# Point mutations in a minibinder against a DinB family protein

The starting design was a 63-residue minibinder, modelled with its first helix lying against a DinB family protein.

Target sequence: MDVLKSIIAEFDSETESTRKLLNAIPDGADFSWKPHDKSMTLGKLANHVADCTGDWAVHALTTDRLDWTPDMAPADYKNKADLLAQFEAKLATAKSALSAMTPEKWDSNWKFVAGDQTWIDDTKYNVMRTWVLNHMIHHRAQLGVYLRLLGTKIPGMYGPSADEMPAEQPAEVA

Starting design: PRRPWKDLTPEEREARRKNSIRIIYGFIYLFPGIQLDKDEAVERVNKGAAAKKVFEEQIELNR

In silico complex, binder last:
């Protein structure tokens, strides 16, 4: 099995699924809404999901480390339109960075550092696996629950949602 | 053990403050589900509190 080809194919398919869910956010949704006082707001959660394939992916693929400083800011787009525009722009950057990767770069380490704390020190492959793909899928599932609570239809991920008819089975695409 | 805040020179306090501020901001970015009160955390650190202690207190309050 070519694990590098496999992770790239997964990145492509999972970001398409993420695009579908982000598009399901209602136009004019209140990004400050949250289902519980201890939960993230809709806006914070949606920005985190979108940024997994954005700044996280770009940093991991194009640098050897990220030293996080107070003058840096996580993505905080306040409406659906700005969120989607930045998701697509940053995804295009991440895809370009993916195409420039070599097996040697995939095996090289990436670090996330804040002050004297090193919180991530792993291969770029494992960082992309954990902090980009697994992290996105985890928070994407949470976003699906948020959208359900808002009364919105949601797309299926690995099969139809309760709001969908099952897709026609692709007998010839396998 | 850490030297007491009161015994530090202004330069040592500033270095410790900068380090703790970076830790707080990195923590917020890395763990977006935690509702850390950033302004309170920075205030505590500016008075010499360790970043780890601030995190522990905020986690207890949210339980």
């Amino acid at each position: 099995m070519d694990v590098l080809k496999s992770i790239i194919a997964e990145f492509d398919s999972e970001t398409e699924s993420t695009r579908k869910l982000l598009n399901a956010i209602p136009d004019g949704a209140d990004f400050s809404w949250k289902p519980h006082d201890k939960s993230m707001t809709l806006g914070k959660l949606a920005n985190h999901v979108a940024d997994c394939t954005g700044d996280w992916a770009v940093h991991a693929l194009t640098t050897d480390r990220l030293d996080w400083t107070p003058d840096m800011a996580p993505a905080d787009y306040k409406n659906k339109a700005d969120l989607l525009a930045q998701f697509e722009a940053k995804l295009a950057t991440a895809k370009s960075a993916l195409s420039a990767m070599t097996p040697e770069k995939w095996d090289s380490n990436w670090k996330f550092v804040a002050g004297d704390q090193t919180w991530i020190d792993d291969t770029k492959y494992n960082v992309m696996r954990t902090w980009v793909l697994n992290h996105m899928i985890h928070h994407r599932a949470q976003l699906g629950v948020y959208l359900r609570l808002l009364g919105t239809k949601i797309p299926g991920m690995y099969g139809p949602s309760a709001d969908e008819m099952p897709a026609e089975q692709p007998a010839e695409v396998a | 053990p850490r030297r007491p805040w009161k015994d530090l020179t202004p330069e040592e306090r500033e270095a410790r403050r900068k380090n703790s501020i970076r830790i707080i901001y990195g923590f917020i970015y890395l763990f977006p589900g935690i509702q850390l009160d950033k302004d309170e955390a920075v205030e505590r650190v500016n008075k010499g509190a360790a970043a780890k202690k601030v995190f522990e207190e905020q986690i207890e309050l949210n339980r």

On binder helix 1, Y29 and L30 met an aromatic patch formed by target W56, W68, F112, W119 and W131, while the preceding turns reached the target loops around P70 and D116. The binder loop after this helix lay near target K38, M40 and H48, and the end of helix 3 also reached target K38. All structures and binding changes were computed by a structure prediction model, not measured.

## G26L

Binder G26, in helix 1, only grazed target W68, F112, A114 and W119. Mutation to leucine seemed to hurt predicted binding severely, and the starting design remained the running best. The variant could not be placed reliably, probably because the helix lay too close to these residues to admit a side chain.

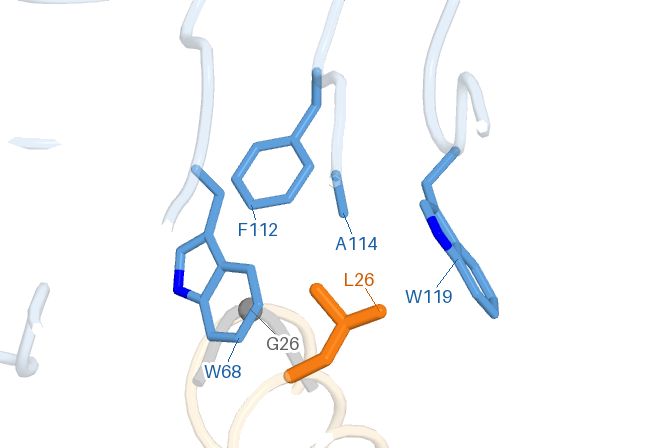
G26L beside target W68, F112, A114 and W119, with the old residue in gray, the new side chain in orange and target residues in blue. Each close-up shows one of several predicted models, with close polar atoms joined by dashes; the text follows the consensus of the predictions, so the two can differ.

## N19Y

Binder N19, in helix 1, lay against target G115 and D116, hydrogen-bonding to the latter's backbone and side chain. The N19Y variant showed far poorer predicted binding and was dropped. Its pose was uncertain; a bulky tyrosine presumably could not reproduce the short amide's hydrogen bonds.

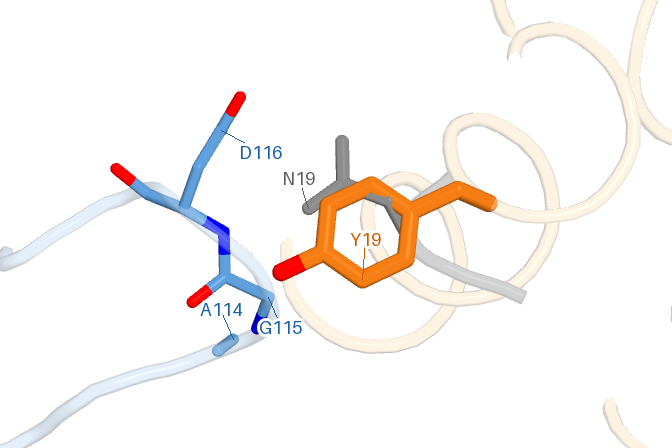
N19Y laid onto the earlier design's pose, with target A114, G115 and D116.

## Q35H

Binder loop residue Q35 touched target K38 and hydrogen-bonded to the backbone of D37, K38 and S39. With histidine, predicted affinity was about maintained, and the running best kept glutamine. H35 merely brushed target D37, suggesting that these hydrogen bonds contributed little overall.

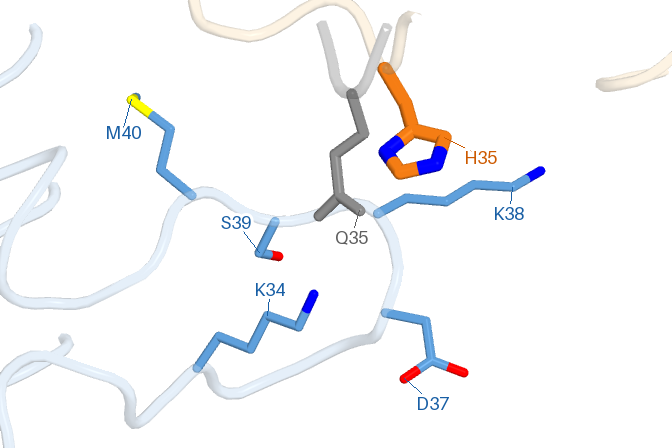
Q35H near target K34, D37, K38, S39 and M40.

## Y29K

Binder Y29, in helix 1, nestled among target W56, W68, P74 and F112 and hydrogen-bonded to W56. Lysine was predicted to hurt binding greatly and was not kept. No dependable pose emerged, consistent with losing ring packing and putting a charge in largely nonpolar surroundings.

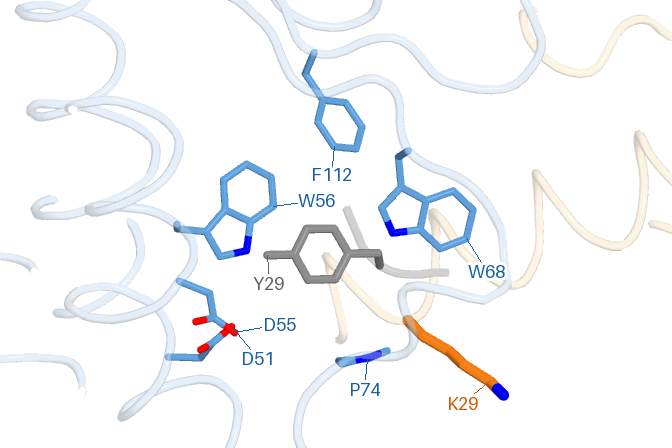
Y29K among target D51, D55, W56, W68, P74 and F112.

## L30Y

Next along the helix, binder L30 rested against target W56, F112, W119 and W131. The L30Y variant showed much poorer modelled binding, so leucine stayed. The binder's placement became unreliable, perhaps because the space between these rings could not accept a longer, more rigid side chain with a polar tip.

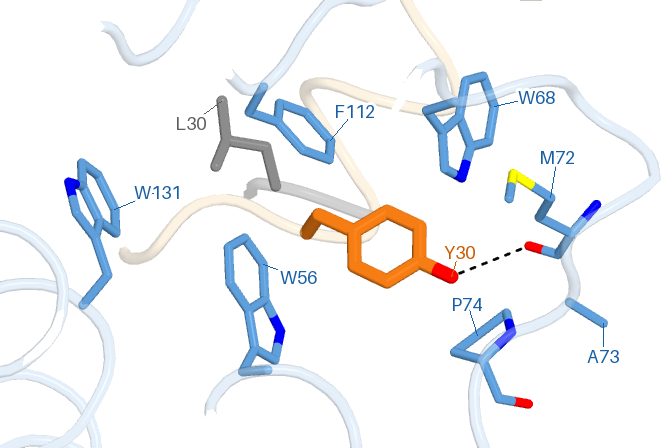
L30Y with surrounding target residues, including W56, W68, F112 and W131.

## Y25F

Binder Y25, in helix 1, leaned on target P70, and mutation to phenylalanine removed only its hydroxyl. Predicted affinity worsened sharply, and tyrosine was retained. The variant had no well-defined pose. The contacts did not explain this, since phenylalanine can also stack on proline.

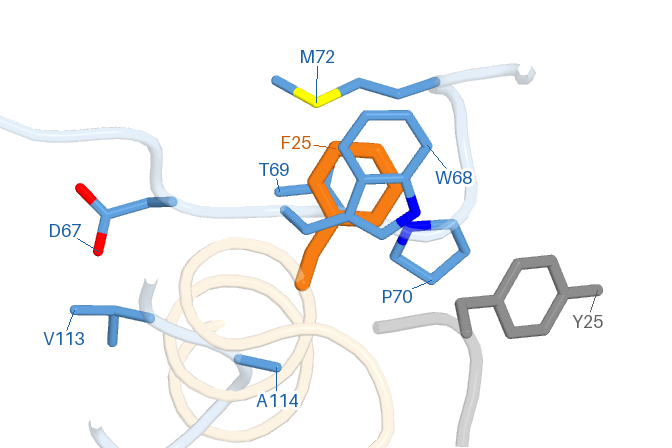
Y25F superimposed on the earlier design's pose, with target residues including W68, T69 and P70.

## K52F

Binder K52, in helix 3, made no consistent contact with the target. Phenylalanine seemed to help predicted binding, and this variant became the running best. F52 packed against target Q117 and W119, probably extending the nonpolar cover that binder I23, F27 and L30 already gave that tryptophan.

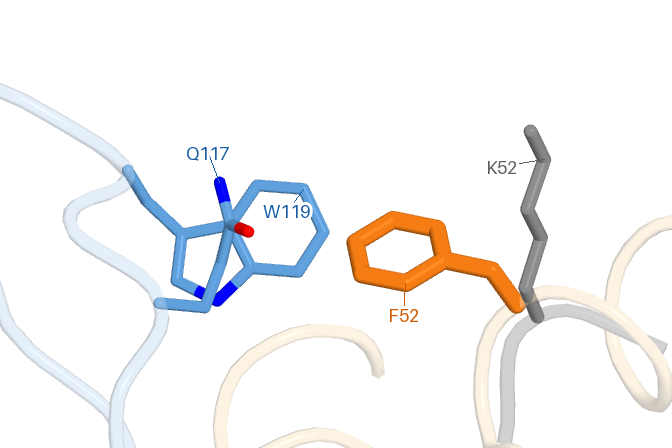
K52F beside target Q117 and W119.

## G33E

Binder loop residue G33 made only glancing contact with target K38 and M40. The G33E variant showed better predicted binding, making K52F/G33E the running best. E33 lay against target M40 and hydrogen-bonded to Q142. Glutamate likely suited the site by offering methylene groups to the methionine and a carboxylate to the glutamine amide.

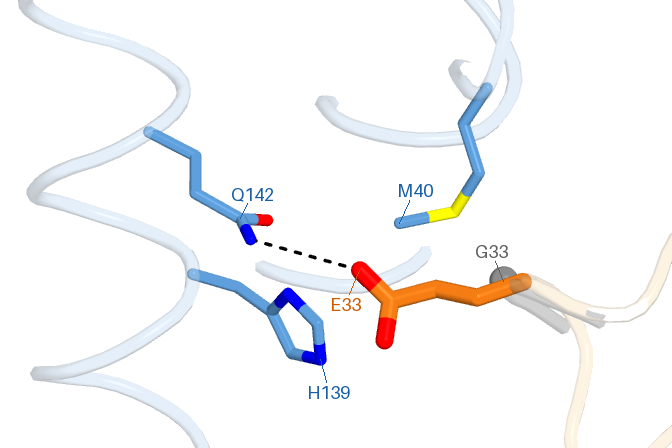
G33E with target M40, H139 and Q142.

## R22K

Binder R22, in helix 1, contacted target T69, P70 and G115. With lysine, computed affinity was roughly maintained, and the running best kept arginine. K22 still touched target P70 and G115 but not T69, while binder E33 gained contact with target H139. Either long, cationic side chain apparently served here.

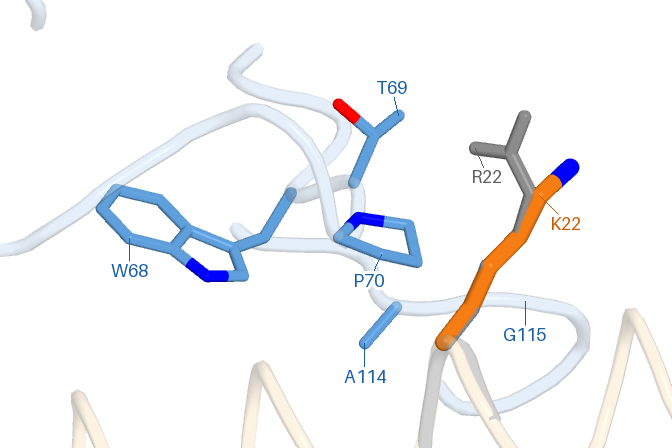
R22K near target W68, T69, P70, A114 and G115.

## N19E

In the running best, binder N19 still touched target D116 and hydrogen-bonded to its backbone and side chain. Glutamate was predicted to hurt binding severely and was discarded. No reliable pose was found. Like tyrosine, it probably failed to match the amide's bonding, and its charge may also have repelled D116.

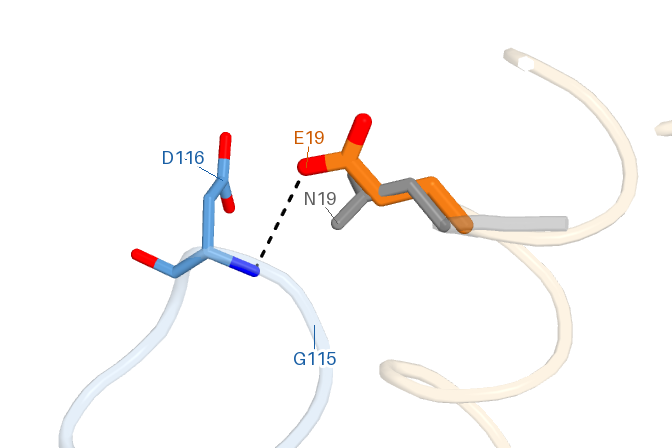
N19E beside target G115 and D116.

## F27L

Binder F27, in helix 1, sat against target W119. The F27L variant showed far poorer predicted binding and was set aside. L27 still touched W119, but binder I21, R22 and Y29 lost interactions with target P70, T69 and D51, respectively. New contacts included binder F31 against target W131. Replacing the flat ring may have shifted the whole helix into a less favorable position.

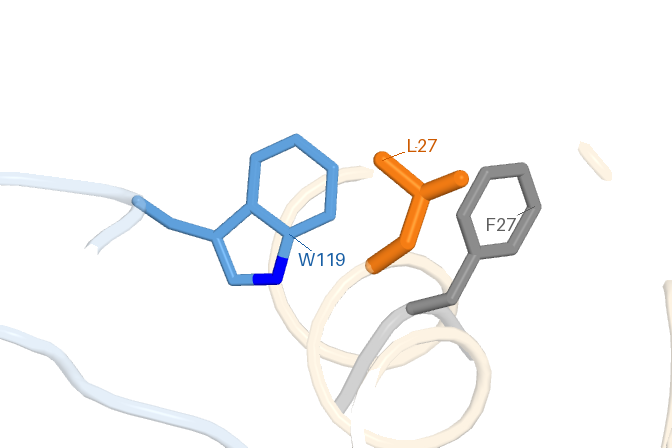
F27L against target W119.

## P32D

Binder P32, in the loop after helix 1, rested on target M40 in the running best. With aspartate, modelled affinity worsened greatly, so proline stayed. The complex could not be predicted with confidence. Proline may have both stiffened the loop and given the methionine a nonpolar partner, roles for which aspartate is poorly suited.

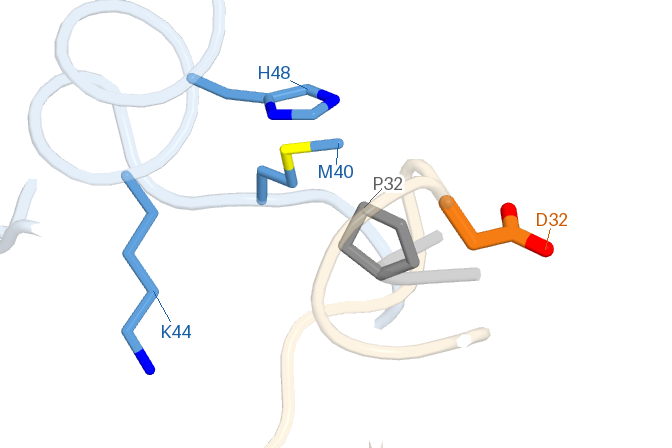
P32D near target M40, K44 and H48.

## N62V

Binder N62, at the end of helix 3, hydrogen-bonded through its backbone to target K38. Valine seemed not to matter for predicted binding and was not carried forward. V62 had no persistent target contact, and several interactions elsewhere lapsed, including binder F52 with target W119. A new salt bridge from binder E60 to target K38 may have compensated.

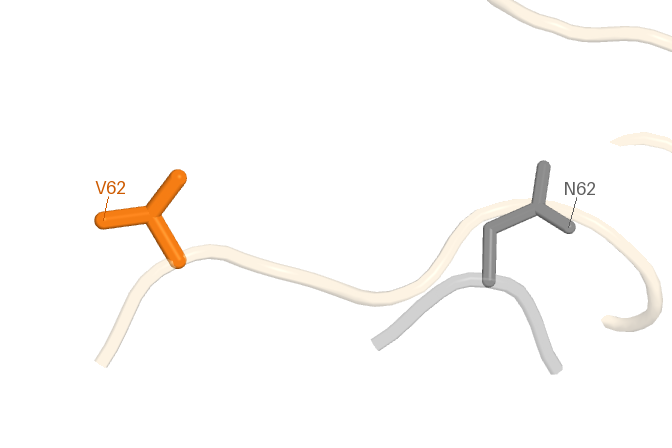
N62V with the old binder laid onto the new pose and no target residue close enough to draw.

## G26I

Binder G26 remained in light contact with target W68, F112, A114 and W119. The G26I variant showed much poorer computed binding, and glycine was kept. As with leucine, the pose was uncertain, suggesting that the branched side chain propped the helix away from the aromatic patch.

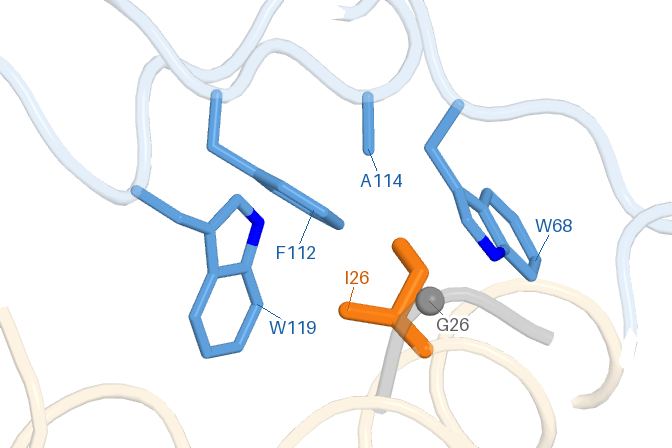
G26I among target W68, F112, A114 and W119.

## F27Y

This mutation added a hydroxyl to binder F27, whose ring lay on target W119. Predicted affinity worsened, though less than with leucine, and phenylalanine stayed. Y27 kept the contact, but binder F52 lost its own with W119, and binder Y29 and Q35 lost hydrogen bonds to target D51 and D37, respectively. The ring probably preserved part of the fit, while the hydroxyl may have disturbed nearby packing.

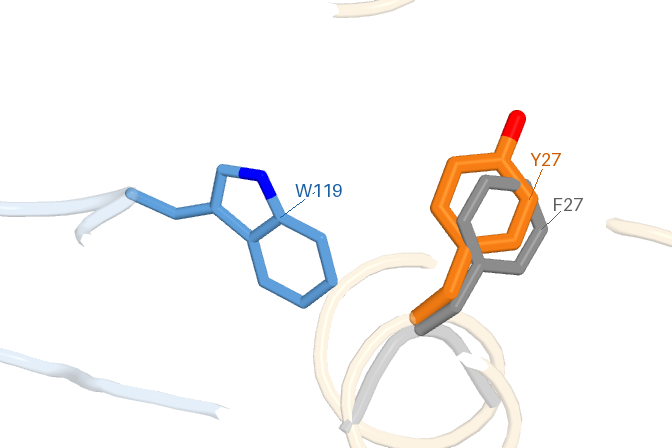
F27Y against target W119.

## Y25K

In the running best, binder Y25 lay on target P70 and hydrogen-bonded through its backbone to target W68. Lysine seemed to hurt predicted binding greatly and was not adopted. K25 touched W68 instead of P70; binder R22 also gained contact with W68, and binder I21 lost P70. Together with Y25F, this suggested that seating this target loop depended on the complete tyrosine.

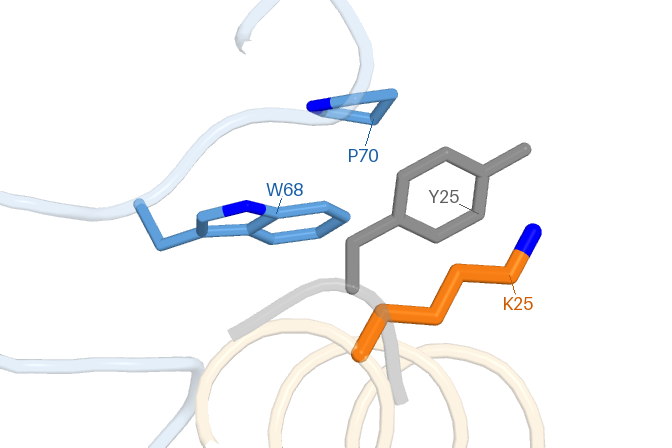
Y25K beside target W68 and P70.

## G26L, repeated

Leucine again replaced binder G26, which skimmed target W68, F112, A114 and W119, this time in the K52F/G33E design. The variant showed far poorer predicted binding and was dropped. It again lacked a reliable pose, so the contacts added elsewhere apparently could not offset crowding here.

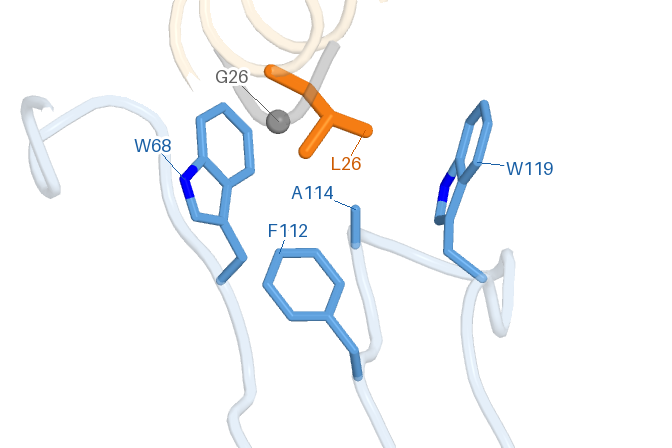
G26L with target W68, F112, A114 and W119.

## S20D

Binder S20, in helix 1, had no lasting contact with the target. With aspartate, predicted affinity improved, and the variant became the running best. D20 made no steady contact either, and binder R22 lost its packing against target P70, so the contacts did not explain the gain. Aspartate might have steadied the helix by pairing with binder R16 or R17, one turn earlier.

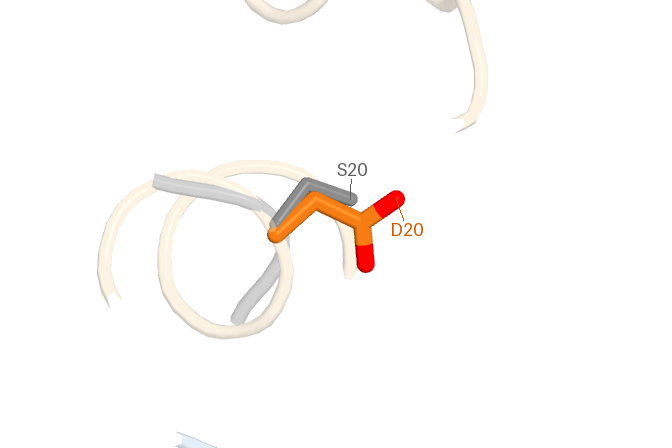
S20D, with no target residue near enough to draw.

## The final design and the target's preferences

The best design overall was S20D/G33E/K52F, which was predicted to bind far better than the starting design.

Final sequence: PRRPWKDLTPEEREARRKNDIRIIYGFIYLFPEIQLDKDEAVERVNKGAAAFKVFEEQIELNR

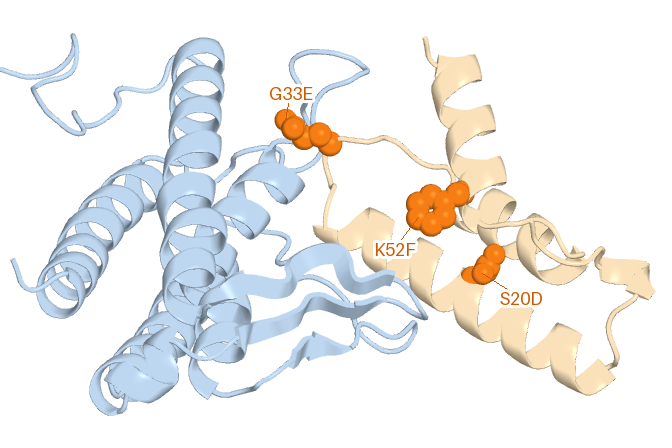
The whole final complex, with the target in pale blue, the binder in pale orange and the S20D, G33E and K52F side chains as orange spheres.

The predictions favored a helix lying close against the target's aromatic patch, with glycine at binder position 26, phenylalanine at 27, tyrosine at 29 and leucine at 30. Along the flanking target loops, they favored asparagine at binder position 19 to hydrogen-bond with target D116, tyrosine at 25 against target P70, and proline at 32 beside target M40.

Around this core, predicted binding benefited from an aromatic ring at binder position 52 against target W119, a glutamate at 33 reaching target M40, H139 and Q142, and, for unclear reasons, an aspartate at 20. Binder positions 22, 35 and 62 each tolerated the one substitution tried.

The predictions argued against bulk at binder position 26, tyrosine at 30, tyrosine or glutamate at 19, and the charged residues tried at 25, 29 and 32. Even removing the hydroxyl at 25 or adding one at 27 was disfavored. Overall, they favored preserving the closely fitted core and adding contacts at its edges.